Side-chain replacements in a minibinder designed against ribosomal silencing factor RsfS

Target, RsfS from Gammaproteobacteria: MQSKTLREFIIDKLDDLKGDAIVAIDVQGKSDITDCMILCTGTSTRHVSALADNLIQESRLAGIRALGTEGQKLSDWVVIDFGEVIVHVMQEESRRVYELEALWSE

Starting minibinder, 92 residues: RFLKLLIMVMAQLKKDKKVAEVLKEKYGDKKKILQAFKKGEFEKILANVSVEEDAEKMAEKLIEELEKYFNVKLEEKTKEKIRKGVKRALSQ

The two are predicted to dock like this:
Amino acid sequence: MQSKTLREFIIDKLDDLKGDAIVAIDVQGKSDITDCMILCTGTSTRHVSALADNLIQESRLAGIRALGTEGQKLSDWVVIDFGEVIVHVMQEESRRVYELEALWSE
Amino acid sequence: RFLKLLIMVMAQLKKDKKVAEVLKEKYGDKKKILQAFKKGEFEKILANVSVEEDAEKMAEKLIEELEKYFNVKLEEKTKEKIRKGVKRALSQ
């Protein structure tokens, strides 16, 4: 872990379970919420749930504890807060509806 | 914790033309919403609102607090999206 950034670790774990359209957005200087937003698309609520659950479990095994999670019940948009990184695992429809990437642009 | 609600609200406020006008007058640039509406300020608003048990009442109080914070009347489409977002947040 310490030889690899938290961002790289998270992306690897999302990629391991075939997370789609993975994007990392540097928001340092633009927001006090976090330093980085990572977005990932799942193909179904089950896929979103699996991506989120695996990331949470693997991070715990690596000695990294999430500060909080939201949305696991419905799993159409799950947020995992690691402090310096916030991860969004979303179904394509939710990702399109909320357009979170636009919030951090311009 | 209401992180999803915070992020959704900020995304909707960025799209609101009335908020954009206020931010432009104060800061000269529309993208100042993230700088003007920091996490700590949203958490204070939520503390005042989260005593509501009813999704509809919580949403209306949140809209009222946001309008007071920005000194603006939000567009109806913005209010409706916030109402839906509050309902989703309470159902999860």

The site on RsfS combined strand residues, including E70, W77, V79, I86 and H88, with a largely helical stretch from V97 to W104 and nearby loops. Helix 1 of the starting binder laid L3, K4, I7, M8 and M10 across this surface. Its helix 3 reached target D32, I33 and W104, while helix 6 met target D76 and Y98.

All structures and binding outcomes described here were computed, and none was measured. Each round made replacements in the binder and was compared with the baseline, the best design up to that point.

1. There was reason to expect that M10K/K39Y/G40N weakened binding. In the baseline, binder M10 lay against target I33 and L103, binder K39 made a backbone hydrogen bond to target D32, and the adjacent G40 grazed the same residue. The variant could not be placed reliably. A charge in the nonpolar surroundings of position 10 was a plausible cause, though it was not tested alone.

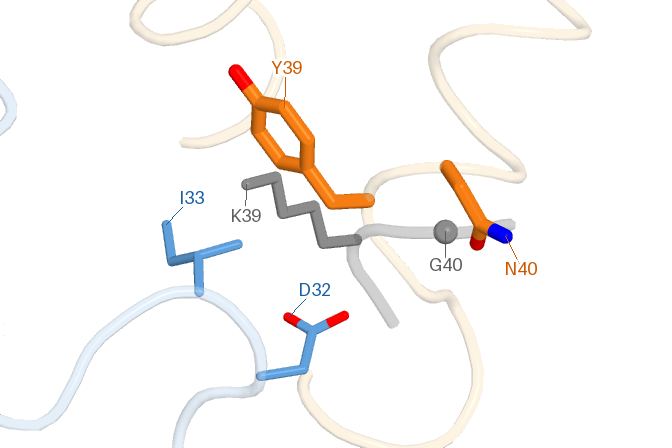
K39Y and G40N beside target D32 and I33, with old side chains in gray, new ones in orange and target residues in blue. The close-ups each come from a single predicted structure, whose polar contacts are dashed; the text counts only contacts that most of the models share.

2. The predicted change in binding for K30S/R88E was an increase, and both replacements entered the baseline. In helix 6, R88 had formed a salt bridge with target D76 and a hydrogen bond with target Y98, whereas E88 only brushed Y98. Position 30, in helix 3, had no stable contact before or after. These contacts did not explain the gain.

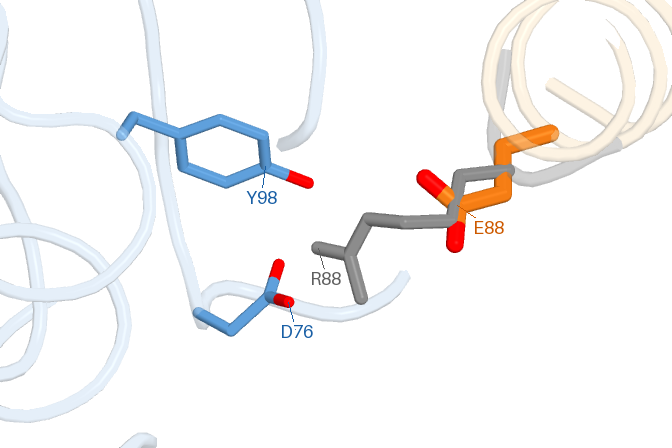
R88E with target D76 and Y98.

3. I7V/D29S was a probable large impairment. Binder I7 had reached target W77, H88 and L100, but the shorter valine retained only L100. Serine at loop position 29 removed a negative charge near target E106, which seemed unlikely to do harm, so reduced packing by helix 1 was the likelier explanation.

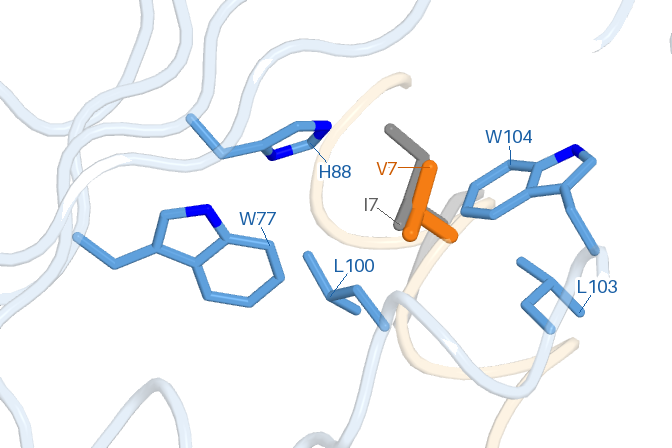
I7V among target W77, H88, L100, L103 and W104.

4. As a result of K15L/D29N, predicted affinity was gained, and the pair was carried forward. Binder position 15 exchanged a hydrogen bond to the backbone of target V97 for packing against target E99 and A102, while N29 removed the like charge near target E106. Binder I7 also shifted from target W77 toward M37 and I86. Better packing, reduced repulsion or both could have contributed.

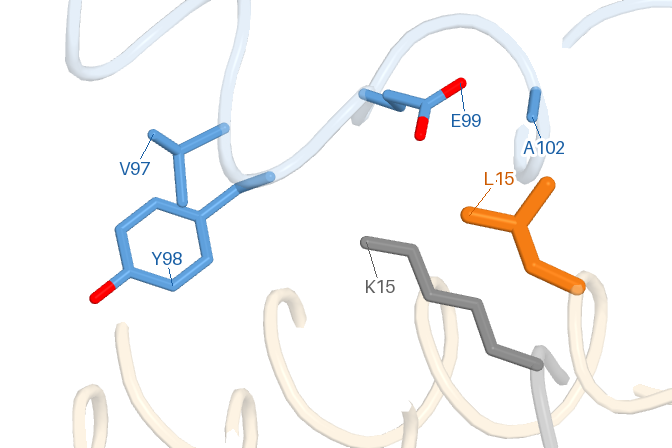
K15L with target V97, Y98, E99 and A102.

5. M8F/K38R yielded a binder modelled as looser than the baseline. In helix 1, phenylalanine met the same target residues as methionine, W77 and Y98, and in helix 3, R38 settled against target D32. Elsewhere, hydrogen bonds to the backbone of target V97 and G71 disappeared. The rigid ring may have displaced the binder a little, although its effect was not isolated.

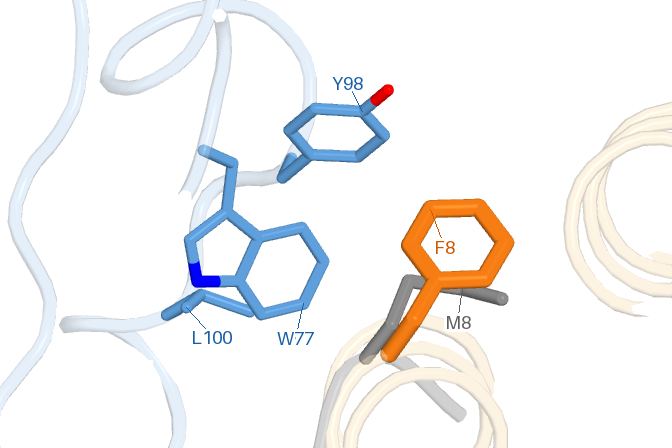
M8F with target W77, Y98 and L100.

6. K38Y/K39Y/S91L was expected to make binding weaker. All three binder positions had been marginal to the interface. Y38 found no lasting partner, but Y39 engaged target D32 and I33, and L91 rested on target L74. Meanwhile helix 1 lost packing with target I33, I86 and A102, suggesting that the peripheral gains came at the expense of the centre.

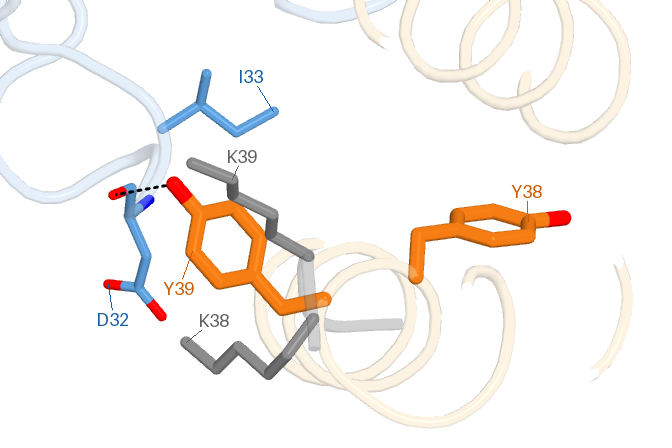
K38Y and K39Y near target D32 and I33.

7. For K4A/M8Q/A11G, the computed change in binding was a large decrease. Binder K4 had covered target E70, W77 and V79, M8 had met target W77 and Y98, and A11 had touched target L100. No dependable arrangement emerged for the variant, plausibly because helix 1 lost nonpolar surface while acquiring a helix-destabilizing glycine.

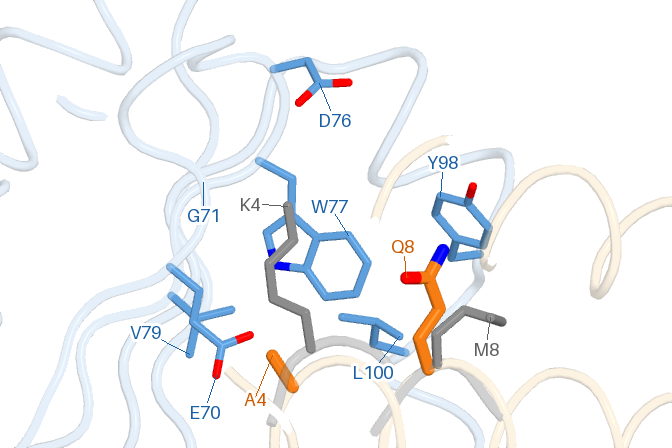
K4A and M8Q, superimposed on the earlier design's pose, near target E70, W77, V79 and Y98.

8. K4P/E88Y was predicted to impair binding severely. The baseline had a backbone hydrogen bond from binder K4 to target E70 and a hydrogen bond from binder E88 to target Y98, but the variant's placement was uncertain. Proline lacks an amide hydrogen and constrains the backbone, which made it the more suspect replacement.

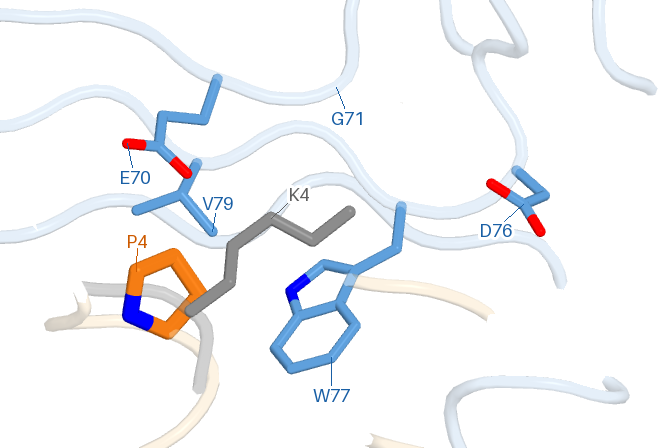
K4P with target E70, G71, D76, W77 and V79.

9. With K4P/A11G/K81Y, much of the predicted affinity was lost, and no reliable complex was obtained. Besides placing proline and glycine in helix 1, the variant removed K81 of helix 6, which had formed a salt bridge with target E99 and a hydrogen bond to the backbone of target V97. Any of the three could have been damaging.

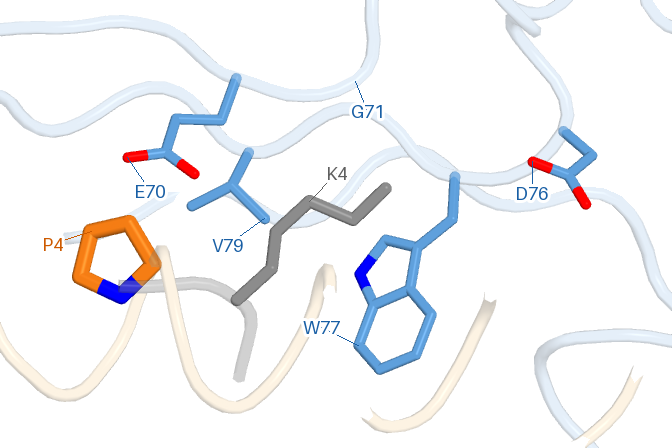
K4P and the surrounding target residues, including E70, W77 and V79.

10. K4W/K81Y/K84Q gave a far looser binder in the prediction, with no well-defined position on the target. Tryptophan may have been too bulky for the space that binder K4 occupied against target E70, W77 and V79. However, the variant also gave up the K81 salt bridge and replaced binder K84, which had leaned on target V97.

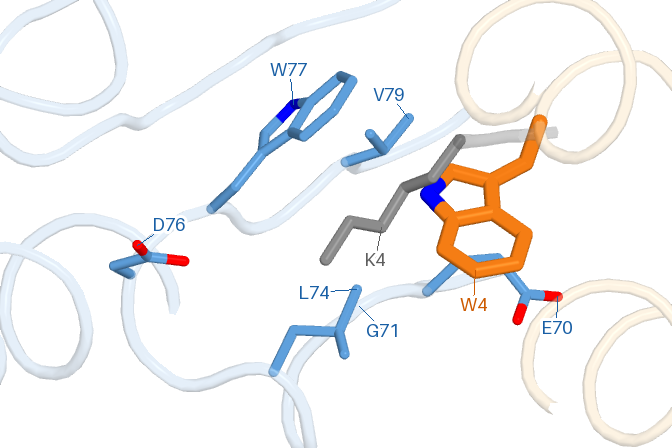
K4W near target E70, L74, W77 and V79.

11. There was reason to expect much weaker binding from L15E/E88R. Binder L15 had rested on target E99 and A102, and binder E88 had bonded to target Y98; the new contacts could not be assigned. Since arginine at 88 had been compatible with the starting complex, repulsion between binder E15 and target E99 was the more natural explanation.

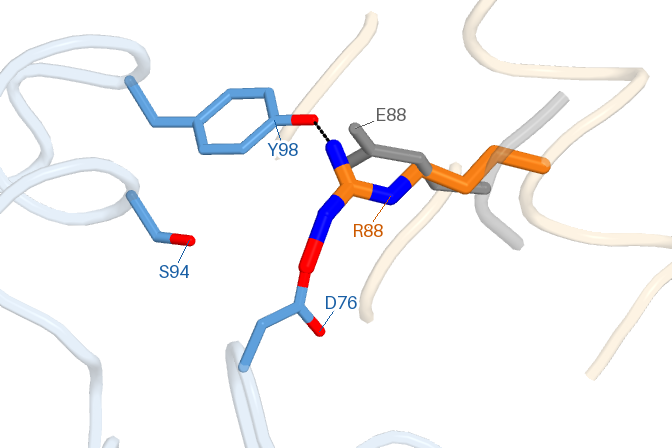
E88R with target D76, S94 and Y98.

12. The modelled effect of K4I/K84L on binding was a steep decrease. Binder I4 kept the backbone bond to target E70 and the packing on E70, W77 and V79, but lacked lysine's bond to the W77 backbone. Binder position 84 left target V97 and only skimmed Y98, while binder I7 lost target M37 and I86. Either a poor fit of β-branched isoleucine or the lost helix 6 contact might have been responsible.

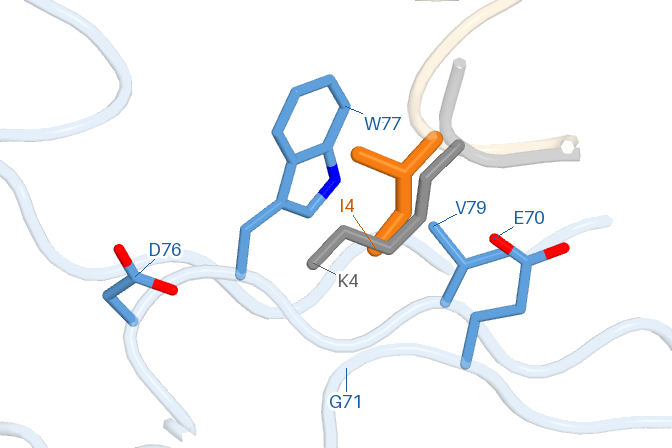
K4I against target E70, W77 and V79.

13. M10I/A11S/L15M was a probable impairment. Along helix 1, position 10 moved from target L103 to W104, serine made only glancing contacts where alanine had fitted against target L100, and M15 kept target E99 but lost A102. The helix apparently sat less snugly, perhaps partly because a hydroxyl suited the nonpolar patch poorly.

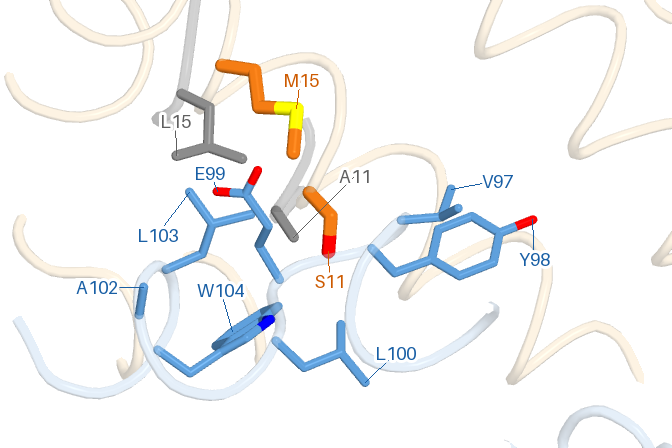
A11S and L15M with target Y98, E99, L100, A102, L103 and W104.

14. As a result of F2L/K81W/E88R, computed affinity fell sharply, and the bound arrangement was unresolved. Binder F2 had scarcely met target E70, and position 88 reverted to its starting residue. Suspicion therefore fell mainly on tryptophan, which could not reproduce the salt bridge from binder K81 to target E99.

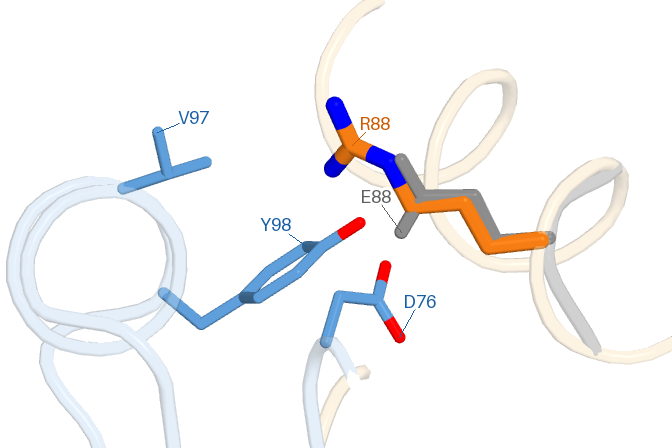
E88R, overlaid on the earlier design's pose, with target D76, V97 and Y98.

15. F2Y/M10W/A11M yielded a binder predicted to be much looser. Binder F2 had been peripheral, but M10 and A11 had faced target L103 and L100, respectively. Enlarging both neighbours may have held helix 1 off the surface, although there was no trustworthy structure to confirm this.

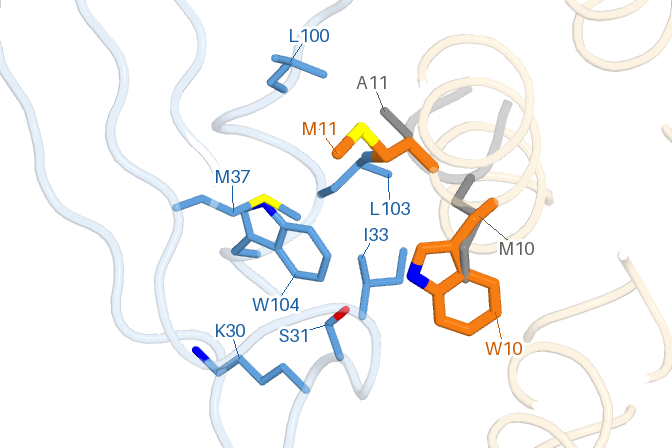
M10W and A11M among target I33, M37, L100, L103 and W104.

16. Weaker binding was expected from M8I/K14R. Binder I8 still contacted target W77 and Y98, and R14 still lay on target A102 and L103. However, lysine's hydrogen bonds to the backbone of target A102, L103 and S105 were gone. Its compact ammonium group may have suited the end of that target helix better, though branching at position 8 could also have mattered.

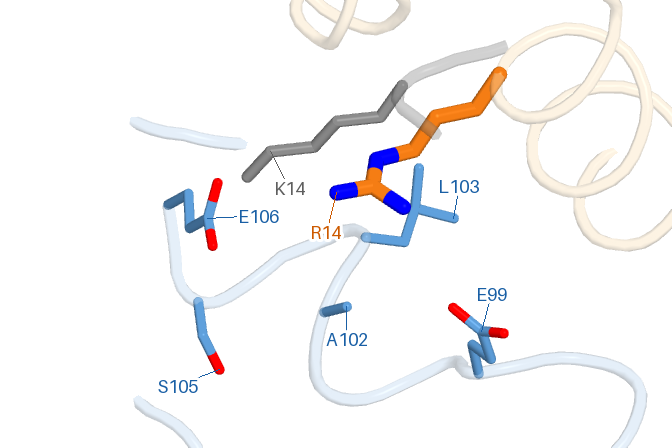
K14R beside target A102, L103, S105 and E106.

17. For F2L/V49A, the predicted change in binding was a decrease. Binder position 2 remained in faint contact with target E70, and loop position 49 had no steady partner in either form. Binder I7 lost its packing on target I86, but the contacts at the replaced positions offered no explanation.

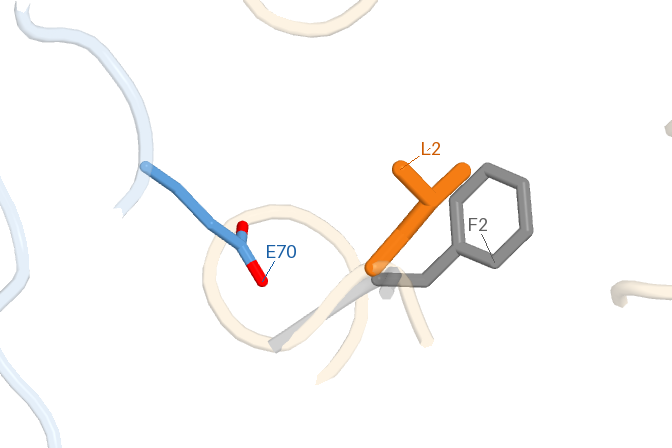
F2L next to target E70.

18. K4M/M10L/E88Y was a probable large improvement and became the baseline. Binder M4 preserved the backbone bond to target E70 and the packing on E70, W77 and V79, while L10 stayed on target L103. Binder E88 had bonded to target Y98 but sat near the like-charged D76. Tyrosine instead lay against target G71, L74, D76 and W77 and hydrogen-bonded to the backbone of G71, D76 and W77. This was the most conspicuous change, though the gain belonged to all three replacements together. It also strengthened the case against proline in round 8.

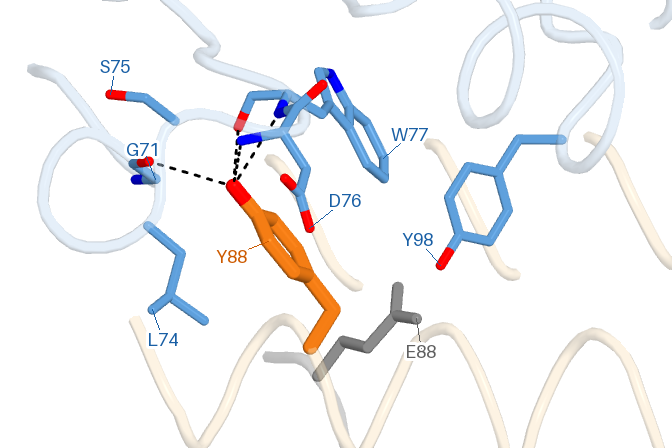
E88Y with target G71, L74, S75, D76, W77 and Y98.

19. With Q12E/K32P/K81F, a large part of the predicted affinity was lost. Binder Q12 had bonded to the backbone of target Y98, and binder K81 to target V97 and E99, whereas the variant had no credible placement. Adding an acid while removing a base near target E99 was plausibly unfavourable. Proline may also have distorted helix 3, although binder K32 had made no stable contact.

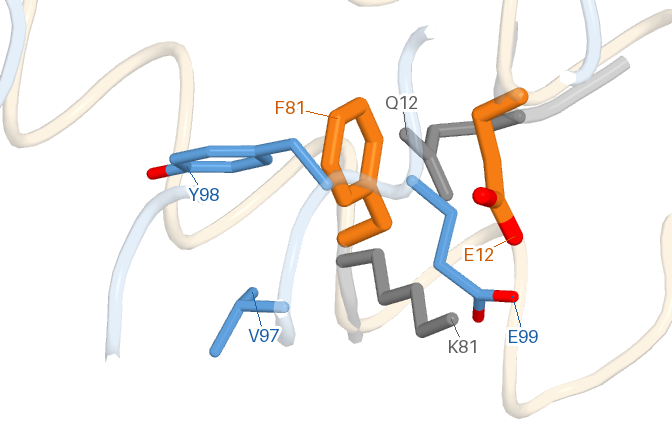
Q12E and K81F, laid onto the earlier design's pose, with target V97, Y98 and E99.

The best design overall came from round 18 and carried K4M/M10L/K15L/D29N/K30S/R88Y relative to the start. It was predicted to bind far better than the starting design, and its interface was modelled with confidence.

Final minibinder: RFLMLLIMVLAQLKLDKKVAEVLKEKYGNSKKILQAFKKGEFEKILANVSVEEDAEKMAEKLIEELEKYFNVKLEEKTKEKIRKGVKYALSQ

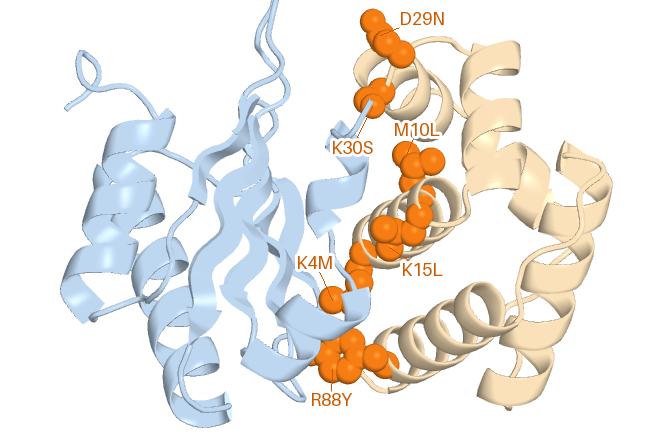
The final complex, with the target in pale blue, the binder in pale orange and side chains that differ from the start as orange spheres.

Taken together, the predictions favored a mainly aliphatic face on helix 1. Binder L3 and the flexible, unbranched M4 covered the target strands and made backbone bonds to target E70. Binder I7 reached target I86, H88 and L100, and M8 lay on target W77 and Y98. A small A11 and leucines at 10 and 15 completed the face, supported by binder L34 against target L103 and W104.

Around this core, the favored polar groups mostly addressed the target backbone: binder Q12 at target Y98, K14 at target L103 and S105, and the aromatic Y88 at target G71, D76 and W77. Binder S30, without a partner when introduced, engaged target L103 to E106 in the final model. Binder K81 paired with target E99, and every variant lacking it fared far worse, although it was never replaced alone.

The predictions disfavored designs with proline or glycine in helix 1, a shorter side chain at 7, added bulk at 10 and 11, or acidic residues facing target E99. Extra peripheral contacts did not appear to compensate for a disturbed helix 1. Because every round combined replacements, these preferences remained inferences at the level of single positions.